The target, an HTH hxlR-type domain-containing protein: MLPSHTNFPDEMPDPNINGCRATREILDRIGDKWSLYIIASLAKGTMRFNELRRGIDGISQRMLTLTLRGLERDGLVSRTMYPTIPPRVDYELTELGQTLLVPVMALVSWADNKQLAIAEAHERFDKRSDIN

The starting design, an 81-residue minibinder: SDEDTLDEIENFVEYIESDEQALRNLAAILEELKAMPKTERNFQIAKTLIDLIKEKFPDLKDPRLSELIAEYEKLKREAQQ

Folding the sequences together gives this model.
Amino acid sequence: MLPSHTNFPDEMPDPNINGCRATREILDRIGDKWSLYIIASLAKGTMRFNELRRGIDGISQRMLTLTLRGLERDGLVSRTMYPTIPPRVDYELTELGQTLLVPVMALVSWADNKQLAIAEAHERFDKRSDIN
Amino acid sequence: SDEDTLDEIENFVEYIESDEQALRNLAAILEELKAMPKTERNFQIAKTLIDLIKEKFPDLKDPRLSELIAEYEKLKREAQQ
Repeated sequence: MLPSHTNFPDEMPDPNINGCRATREILDRIGDKWSLYIIASLAKGTMRFNELRRGIDGISQRMLTLTLRGLERDGLVSRTMYPTIPPRVDYELTELGQTLLVPVMALVSWADNKQLAIAEAHERFDKRSDIN
Repeated sequence: SDEDTLDEIENFVEYIESDEQALRNLAAILEELKAMPKTERNFQIAKTLIDLIKEKFPDLKDPRLSELIAEYEKLKREAQQ
């Protein structure tokens, strides 16, 4: 059985090339934990602002607003404003944002499946006083 | 809750980015208030919305603003009878 030395896809971008700068900037925006939590929350469908805020532990109103605006600017999330009493802003994934769910859910699945292995690694690292 | 309501109002106002958008949203808020049953009209939330929009656009001098505020006060007076 031969190990594969080419486990990385041939199409993987090189982050140091000019075309890869745009890819890095996208990854920087969507790699933020608040962005990932918002995208995962919206997989369930349209959500109002307060539903998102309550569902994401520790996020402030300002941080949620700023992150949603960035996702909207990237074309991943759309909003609908209802000037009702009380007012409501609803958010949903765009068609482009839906394509992001596949890699996001793969990351979530990996994290779920590897929780014990990672915890074990933390214990080994934390026990080793000679790690320098 | 009152904190959740304020958070939603502040988030909503954040997306109002021009004098024209401010006026359109004020007009829509008044239409929503009129459409509610008279006993269910929440003038306190509507006032908070109006105040925050005015605070965000302090140089808004369009006469439509005065007309919209006058209409709000009329609706409030009618509800107090």

The site has an arginine-rich side, including target R48, R53, R54, R69 and R79, and a largely nonpolar stretch of strand and loop from target M81 to V89. The binder's first helix reaches both, while its second and third helices meet the loop. All structures and outcomes here are computed, with each design judged at its predicted interface, and none is measured. Each mutant is made from and compared with the best design so far, called the parent sequence. Residues belong to the binder unless marked as the target's.

Does F12E+E17D compromise recognition of the target? F12 nestles among target M81, Y82, P83, P87 and V89, and E17 forms a salt bridge with target R69.

Prediction: Yes, recognition is severely compromised, and no reliable binding pose emerges. Placing a charge in a nonpolar patch is probably costly, though the shorter acid at position 17 may contribute.

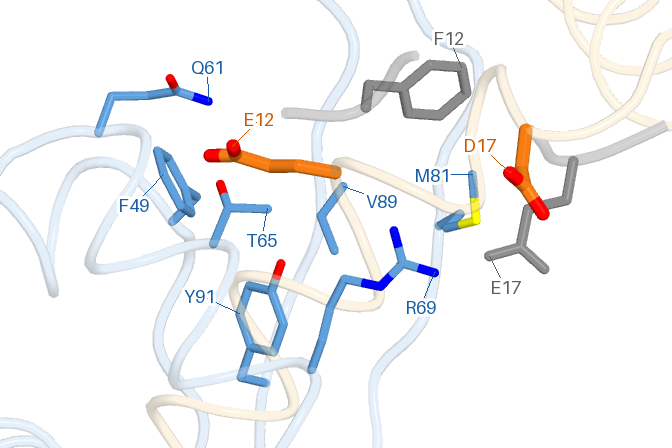
F12E+E17D overlaid on the parent's pose near target R69, M81 and V89, with old side chains gray, new ones orange and target residues blue. The close-ups each come from a single predicted structure, whose polar contacts are dashed; the text counts only contacts that most of the models share.

Could you tell me whether F12I+Y15E loses or gains affinity? Both changes remove rings from the first helix: F12 lies in the nonpolar patch, while Y15 touches target R69, R79 and M81 and hydrogen-bonds to target Y91.

Prediction: It loses a great deal of affinity and cannot be placed with confidence. Isoleucine may cover the patch less well than phenylalanine, but the two effects cannot be separated.

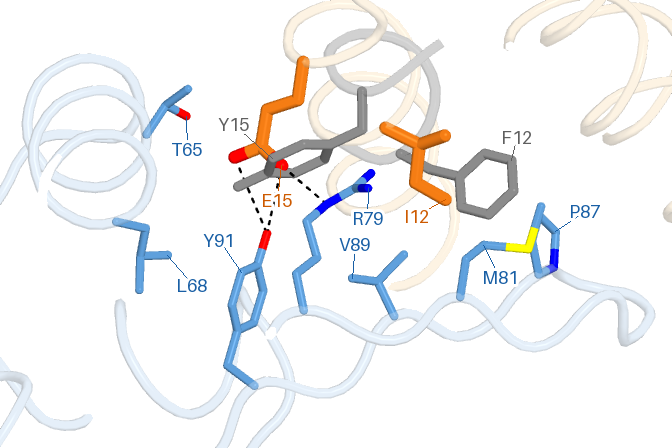
F12I+Y15E with target R79, M81, P87, V89 and Y91.

Is the interaction likely to be reinforced by Y15N+E32D? Y15 hydrogen-bonds to target Y91, and E32, in the second helix, rests against target T84.

Prediction: Yes, likely reinforced, and this mutant becomes the parent sequence. N15 hydrogen-bonds to target R79 and Y91, D32 adds a hydrogen bond to the backbone of target I85, and E17 gains a salt bridge with target R79. The shorter side chains seem to position their polar groups well, although either change could account for the gain.

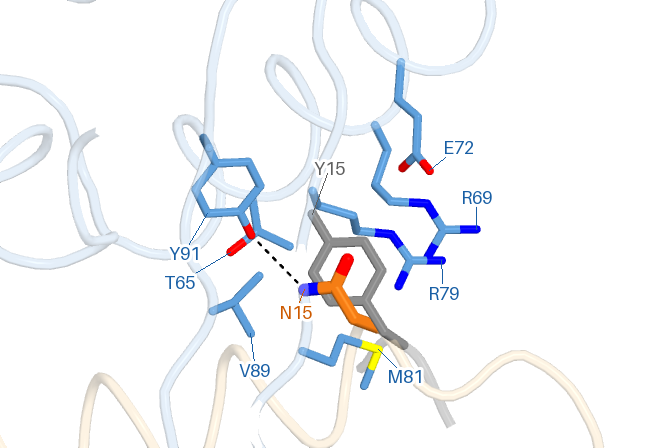
Y15N with target R79, M81 and Y91.

Does D4Y+I29V impair recognition? D4 pairs with target R54 and makes a backbone hydrogen bond to target N50, while I29 lies against target P83 and I85.

Prediction: Yes, recognition is greatly impaired, leaving no dependable pose. Losing a salt bridge while trimming a nonpolar contact may loosen both sides of the interface.

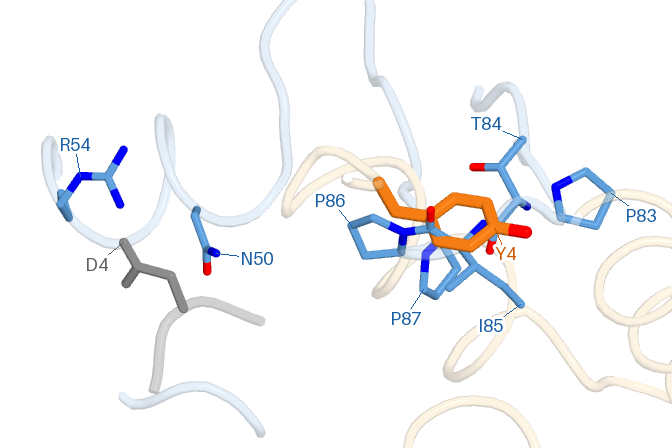
D4Y overlaid on the parent's pose, with target N50, R54 and the P83 to P87 loop.

Would E8K+N15Y lose or gain affinity relative to the parent sequence? E8 hydrogen-bonds to the backbone of target N50, and N15 to target R79 and Y91.

Prediction: It loses affinity heavily, and its placement is uncertain. The starting design docked with tyrosine at position 15, so suspicion falls more on the lysine, which would bring positive charge near target R48.

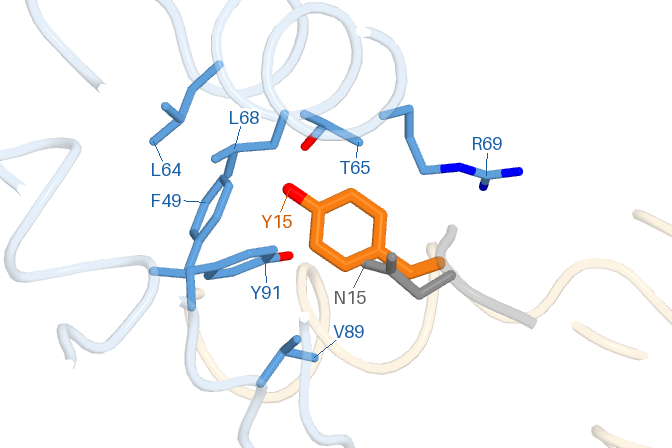
N15Y overlaid on the parent's pose, with target T65, R69 and Y91.

Is E8R+L49E likely to strengthen the interaction? E8 sits against target N50, and L49, in the third helix, touches target P87.

Prediction: No, it is likely to undermine it badly, and no credible complex forms. Arginine could be repelled by the target's own arginines, and glutamate is a poor partner for a proline ring.

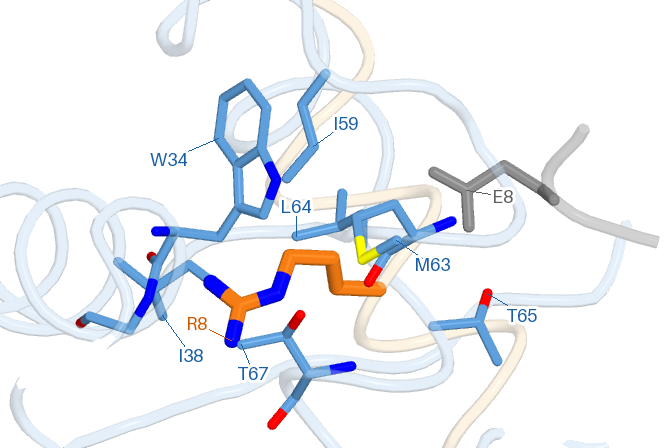
E8R overlaid on the parent's pose, with target W34, I38, M63 and L64.

Is recognition compromised by E8H+I29Y? E8 bonds to the backbone of target N50, and I29 meets the loop at target P83 and I85.

Prediction: Yes, severely, with no trustworthy pose. Histidine may be unable to stand in for the acid, and tyrosine may be too bulky beside the loop.

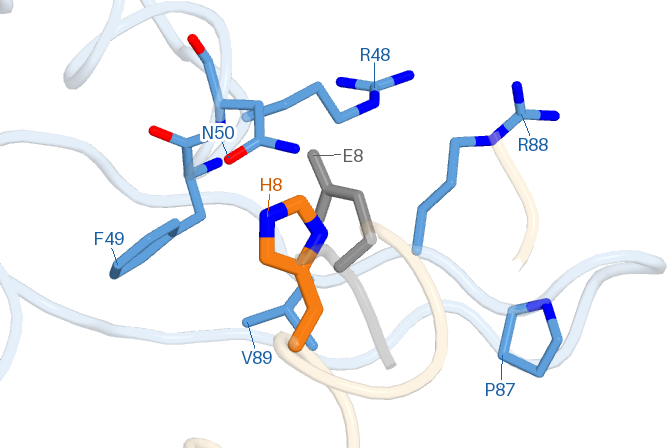
E8H with target R48, F49 and N50.

Can you say whether I16Q+A28L loses or gains affinity? I16, in a binder loop, only grazes target M81, while A28, in the second helix, touches target P83.

Prediction: Neither gain nor loss to speak of, so the parent sequence stays. Q16 remains peripheral and L28 still meets target P83. Small contacts come and go elsewhere, suggesting that these positions have some latitude.

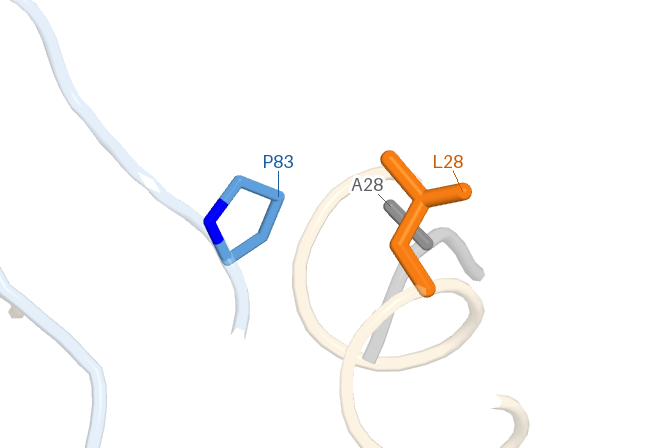
A28L with target P83.

Is the interaction likely to be reinforced by N15D+I16A? N15 hydrogen-bonds to target R79 and Y91, whereas I16 hardly reaches target M81.

Prediction: No, likely much undermined, and the binder has no settled position. An acid near target R79 looks reasonable, so the contacts do not explain this. The amide of N15 may matter, or I16 may support the binder's own fold.

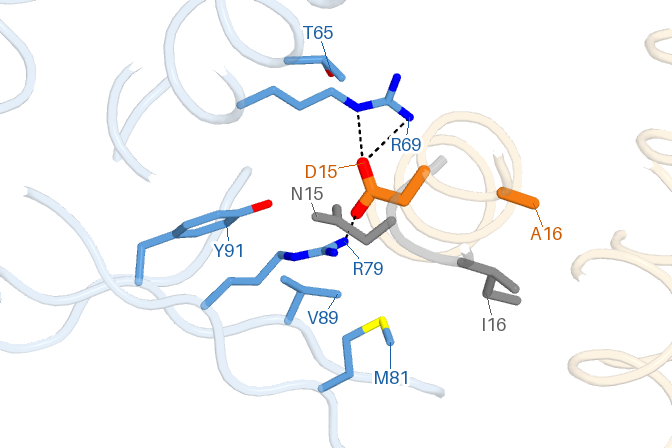
N15D+I16A with target R79, M81 and Y91.

Does F12V+D32Y compromise recognition? F12 covers the patch around target M81 and V89, and D32 touches target T84 and bonds to the backbone of target I85.

Prediction: Yes, recognition is far poorer, without a reliable pose. Valine probably leaves the patch underfilled, and tyrosine is unlikely to reproduce the aspartate's backbone bond.

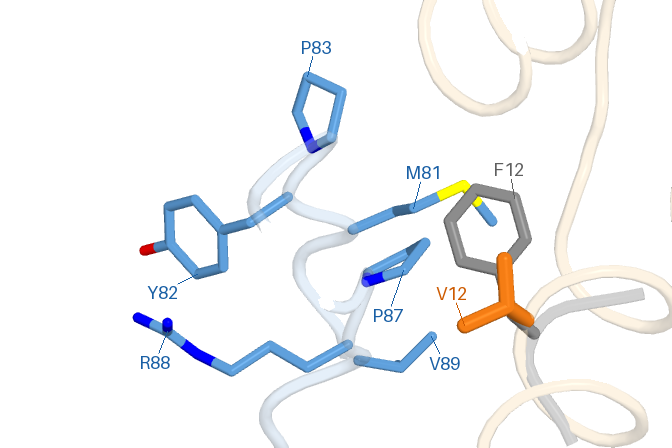
F12V with target M81, P83, P87 and V89.

Does affinity rise or fall with I9V+F12M? I9 and F12 lie a helical turn apart, and both touch target P87.

Prediction: It falls steeply, and no convincing pose is found. Both replacements are nonpolar, which suggests that size and shape matter here as well as hydrophobicity.

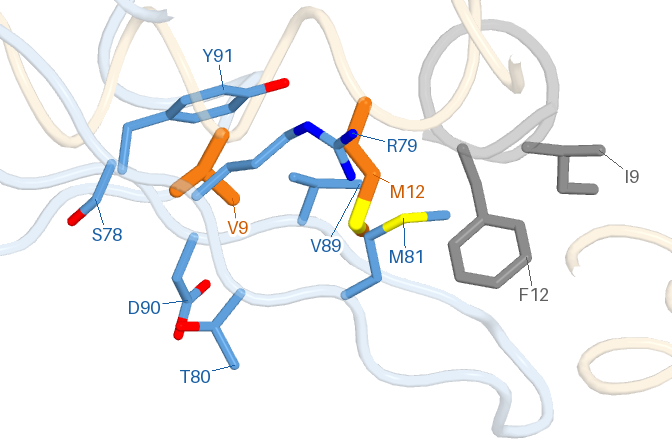
I9V+F12M overlaid on the parent's pose, with target R79, M81, V89 and Y91.

Should we expect D32Q+L49W to reinforce the interaction? D32 bonds to the backbone of target I85, and L49 leans on target P87.

Prediction: No, it is likely to be greatly undermined. Yet Q32 bonds to the backbone of target P83 and I85, and W49 touches target P83 and P87. N15 loses its hydrogen bond to target Y91, so the larger residues may shift the binder, but the contacts hardly explain so large a drop.

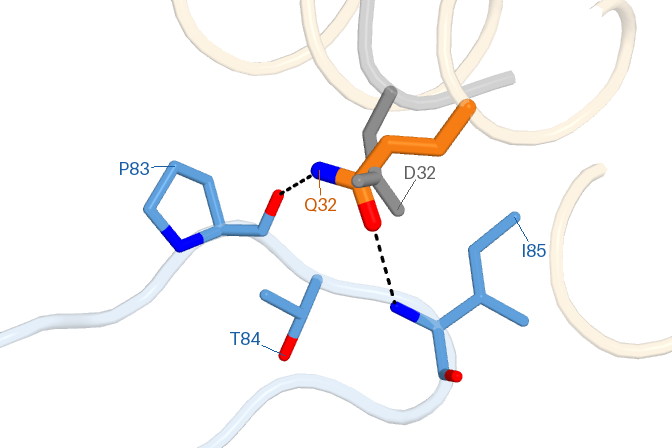
D32Q with target P83, T84 and I85.

Does E8D+A46V compromise recognition? E8 bonds to the backbone of target N50, and A46, in the third helix, just brushes target I85.

Prediction: No, recognition improves, and both changes enter the parent sequence. D8 keeps the backbone bond, adds one to the side chain of target N50 and forms a salt bridge with target R48. V46 now sits against target I85. The gain could come from the richer polar network, the fuller packing or both.

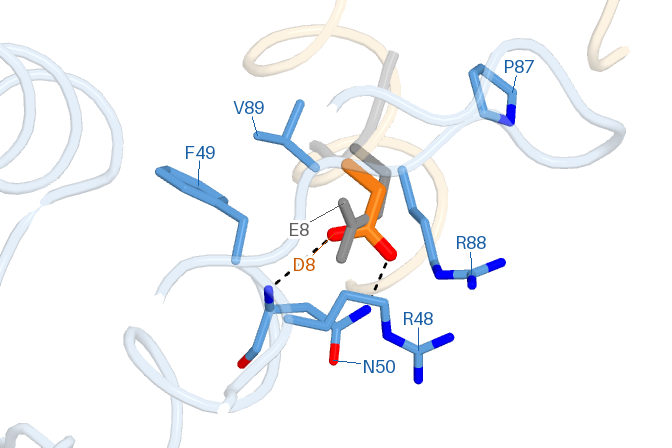
E8D with target R48, F49 and N50.

Could you tell me whether D7E+L60N loses or gains affinity? D7 touches target F49 and forms a salt bridge with target R53, while L60 lies in a loop with no lasting target contact.

Prediction: Neither, and the parent sequence is kept. E7 retains the salt bridge and trades target F49 for target Q61, so charge may matter more than length here. N60 makes no steady contact either.

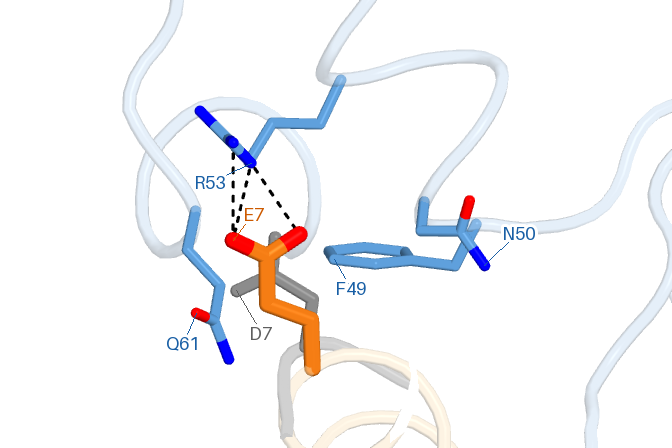
D7E with target F49, R53 and Q61.

Is the interaction likely to be reinforced by D8E+V46I? D8 engages target R48 and N50, and V46 rests on target I85.

Prediction: No, likely left about as is, so neither change is adopted. E8 bonds to target N50 but lacks the salt bridge, and I46 still meets target I85. Either acid appears workable when paired with a branched nonpolar residue at position 46.

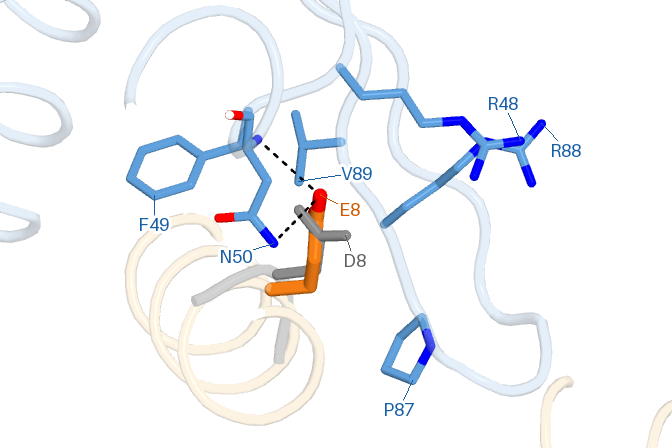
D8E with target R48, F49 and N50.

Does recognition suffer with N15F+I45Y? N15 bonds to target R79 and Y91, and I45, in the third helix, lies against target I85 and P86.

Prediction: Yes, it suffers greatly. F15 touches target R69, R79 and M81 without hydrogen bonding, Y45 keeps the same loop partners, and D8 loses its salt bridge to target R48. The lost polar contacts are a plausible cause, though the bulk of Y45 may share the blame.

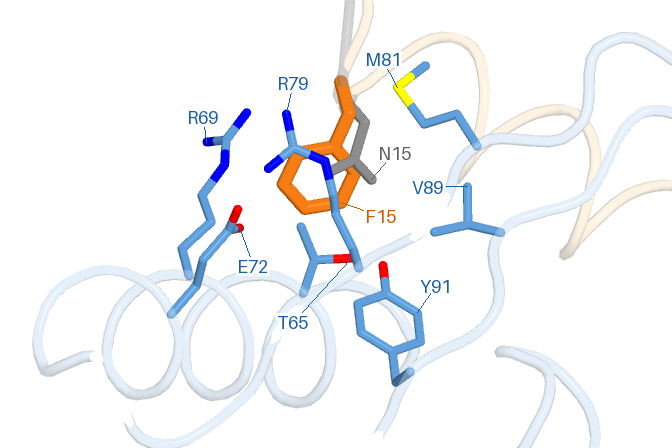
N15F with target R69, R79, M81 and Y91.

Would D8K+A28G lose or gain affinity? D8 pairs with target R48 and bonds to target N50, while A28 touches target P83.

Prediction: It loses affinity. K8 leaves those partners for target P86, and G28 scarcely reaches target P83. The charge reversal probably breaks up the polar network, and glycine may also destabilize the second helix.

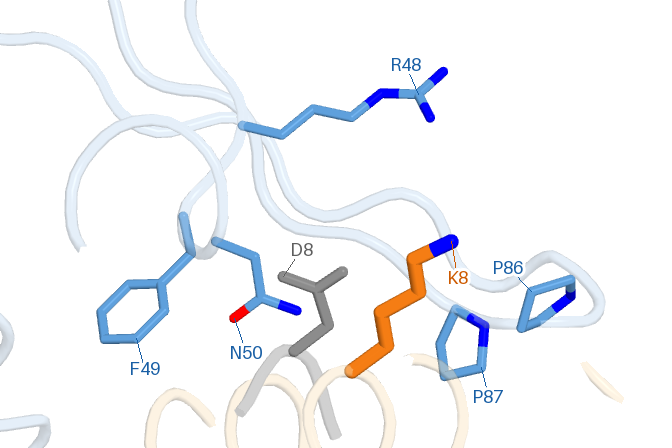
D8K with target R48, N50 and P86.

Is F12R+N25Y likely to reinforce the interaction? F12 lies between the target's M81 to P83 and P87 to V89 segments, and N25, in the second helix, touches target P83.

Prediction: No, it is likely to undermine it severely, leaving the pose unresolved. A charged, flexible arginine probably suits the nonpolar patch poorly, while the part played by Y25 is unknown.

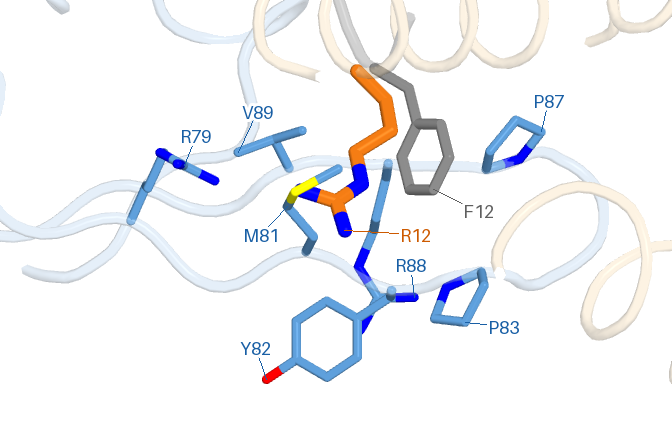
F12R overlaid on the parent's pose, with target M81, P83, P87 and V89.

The best design overall carries E8D+Y15N+E32D+A46V and has a confidently modelled interface, predicted to be far better than that of the start: SDEDTLDDIENFVENIESDEQALRNLAAILEDLKAMPKTERNFQIVKTLIDLIKEKFPDLKDPRLSELIAEYEKLKREAQQ

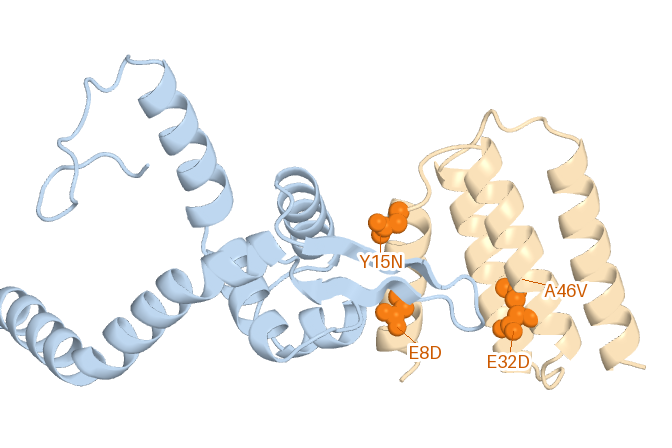
The whole final complex, with the target pale blue, the binder pale orange and side chains that differ from the start as orange spheres.

What, then, does this target want from a binder? The predictions favor a first helix that offers acids to the target's arginines: D4 to target R54, aspartate or glutamate at position 7 to target R53, and an acid at position 8 beside target R48 and N50. Further along, they favor phenylalanine at position 12 in the nonpolar patch and asparagine at position 15, bonding to target R79 and Y91.

Around the target's P83 to P87 loop, they favor moderately sized nonpolar side chains, including I9, I29, I45 and valine or isoleucine at position 46, with a short acid at position 32 reaching the backbone of target I85.

They disfavor replacing F12, putting positive charge at position 8, and placing aromatic rings at positions 29, 32, 45 or 49. Every mutant carries two changes, so these preferences are inferences, firmest at positions 8 and 12, where several different pairings agree.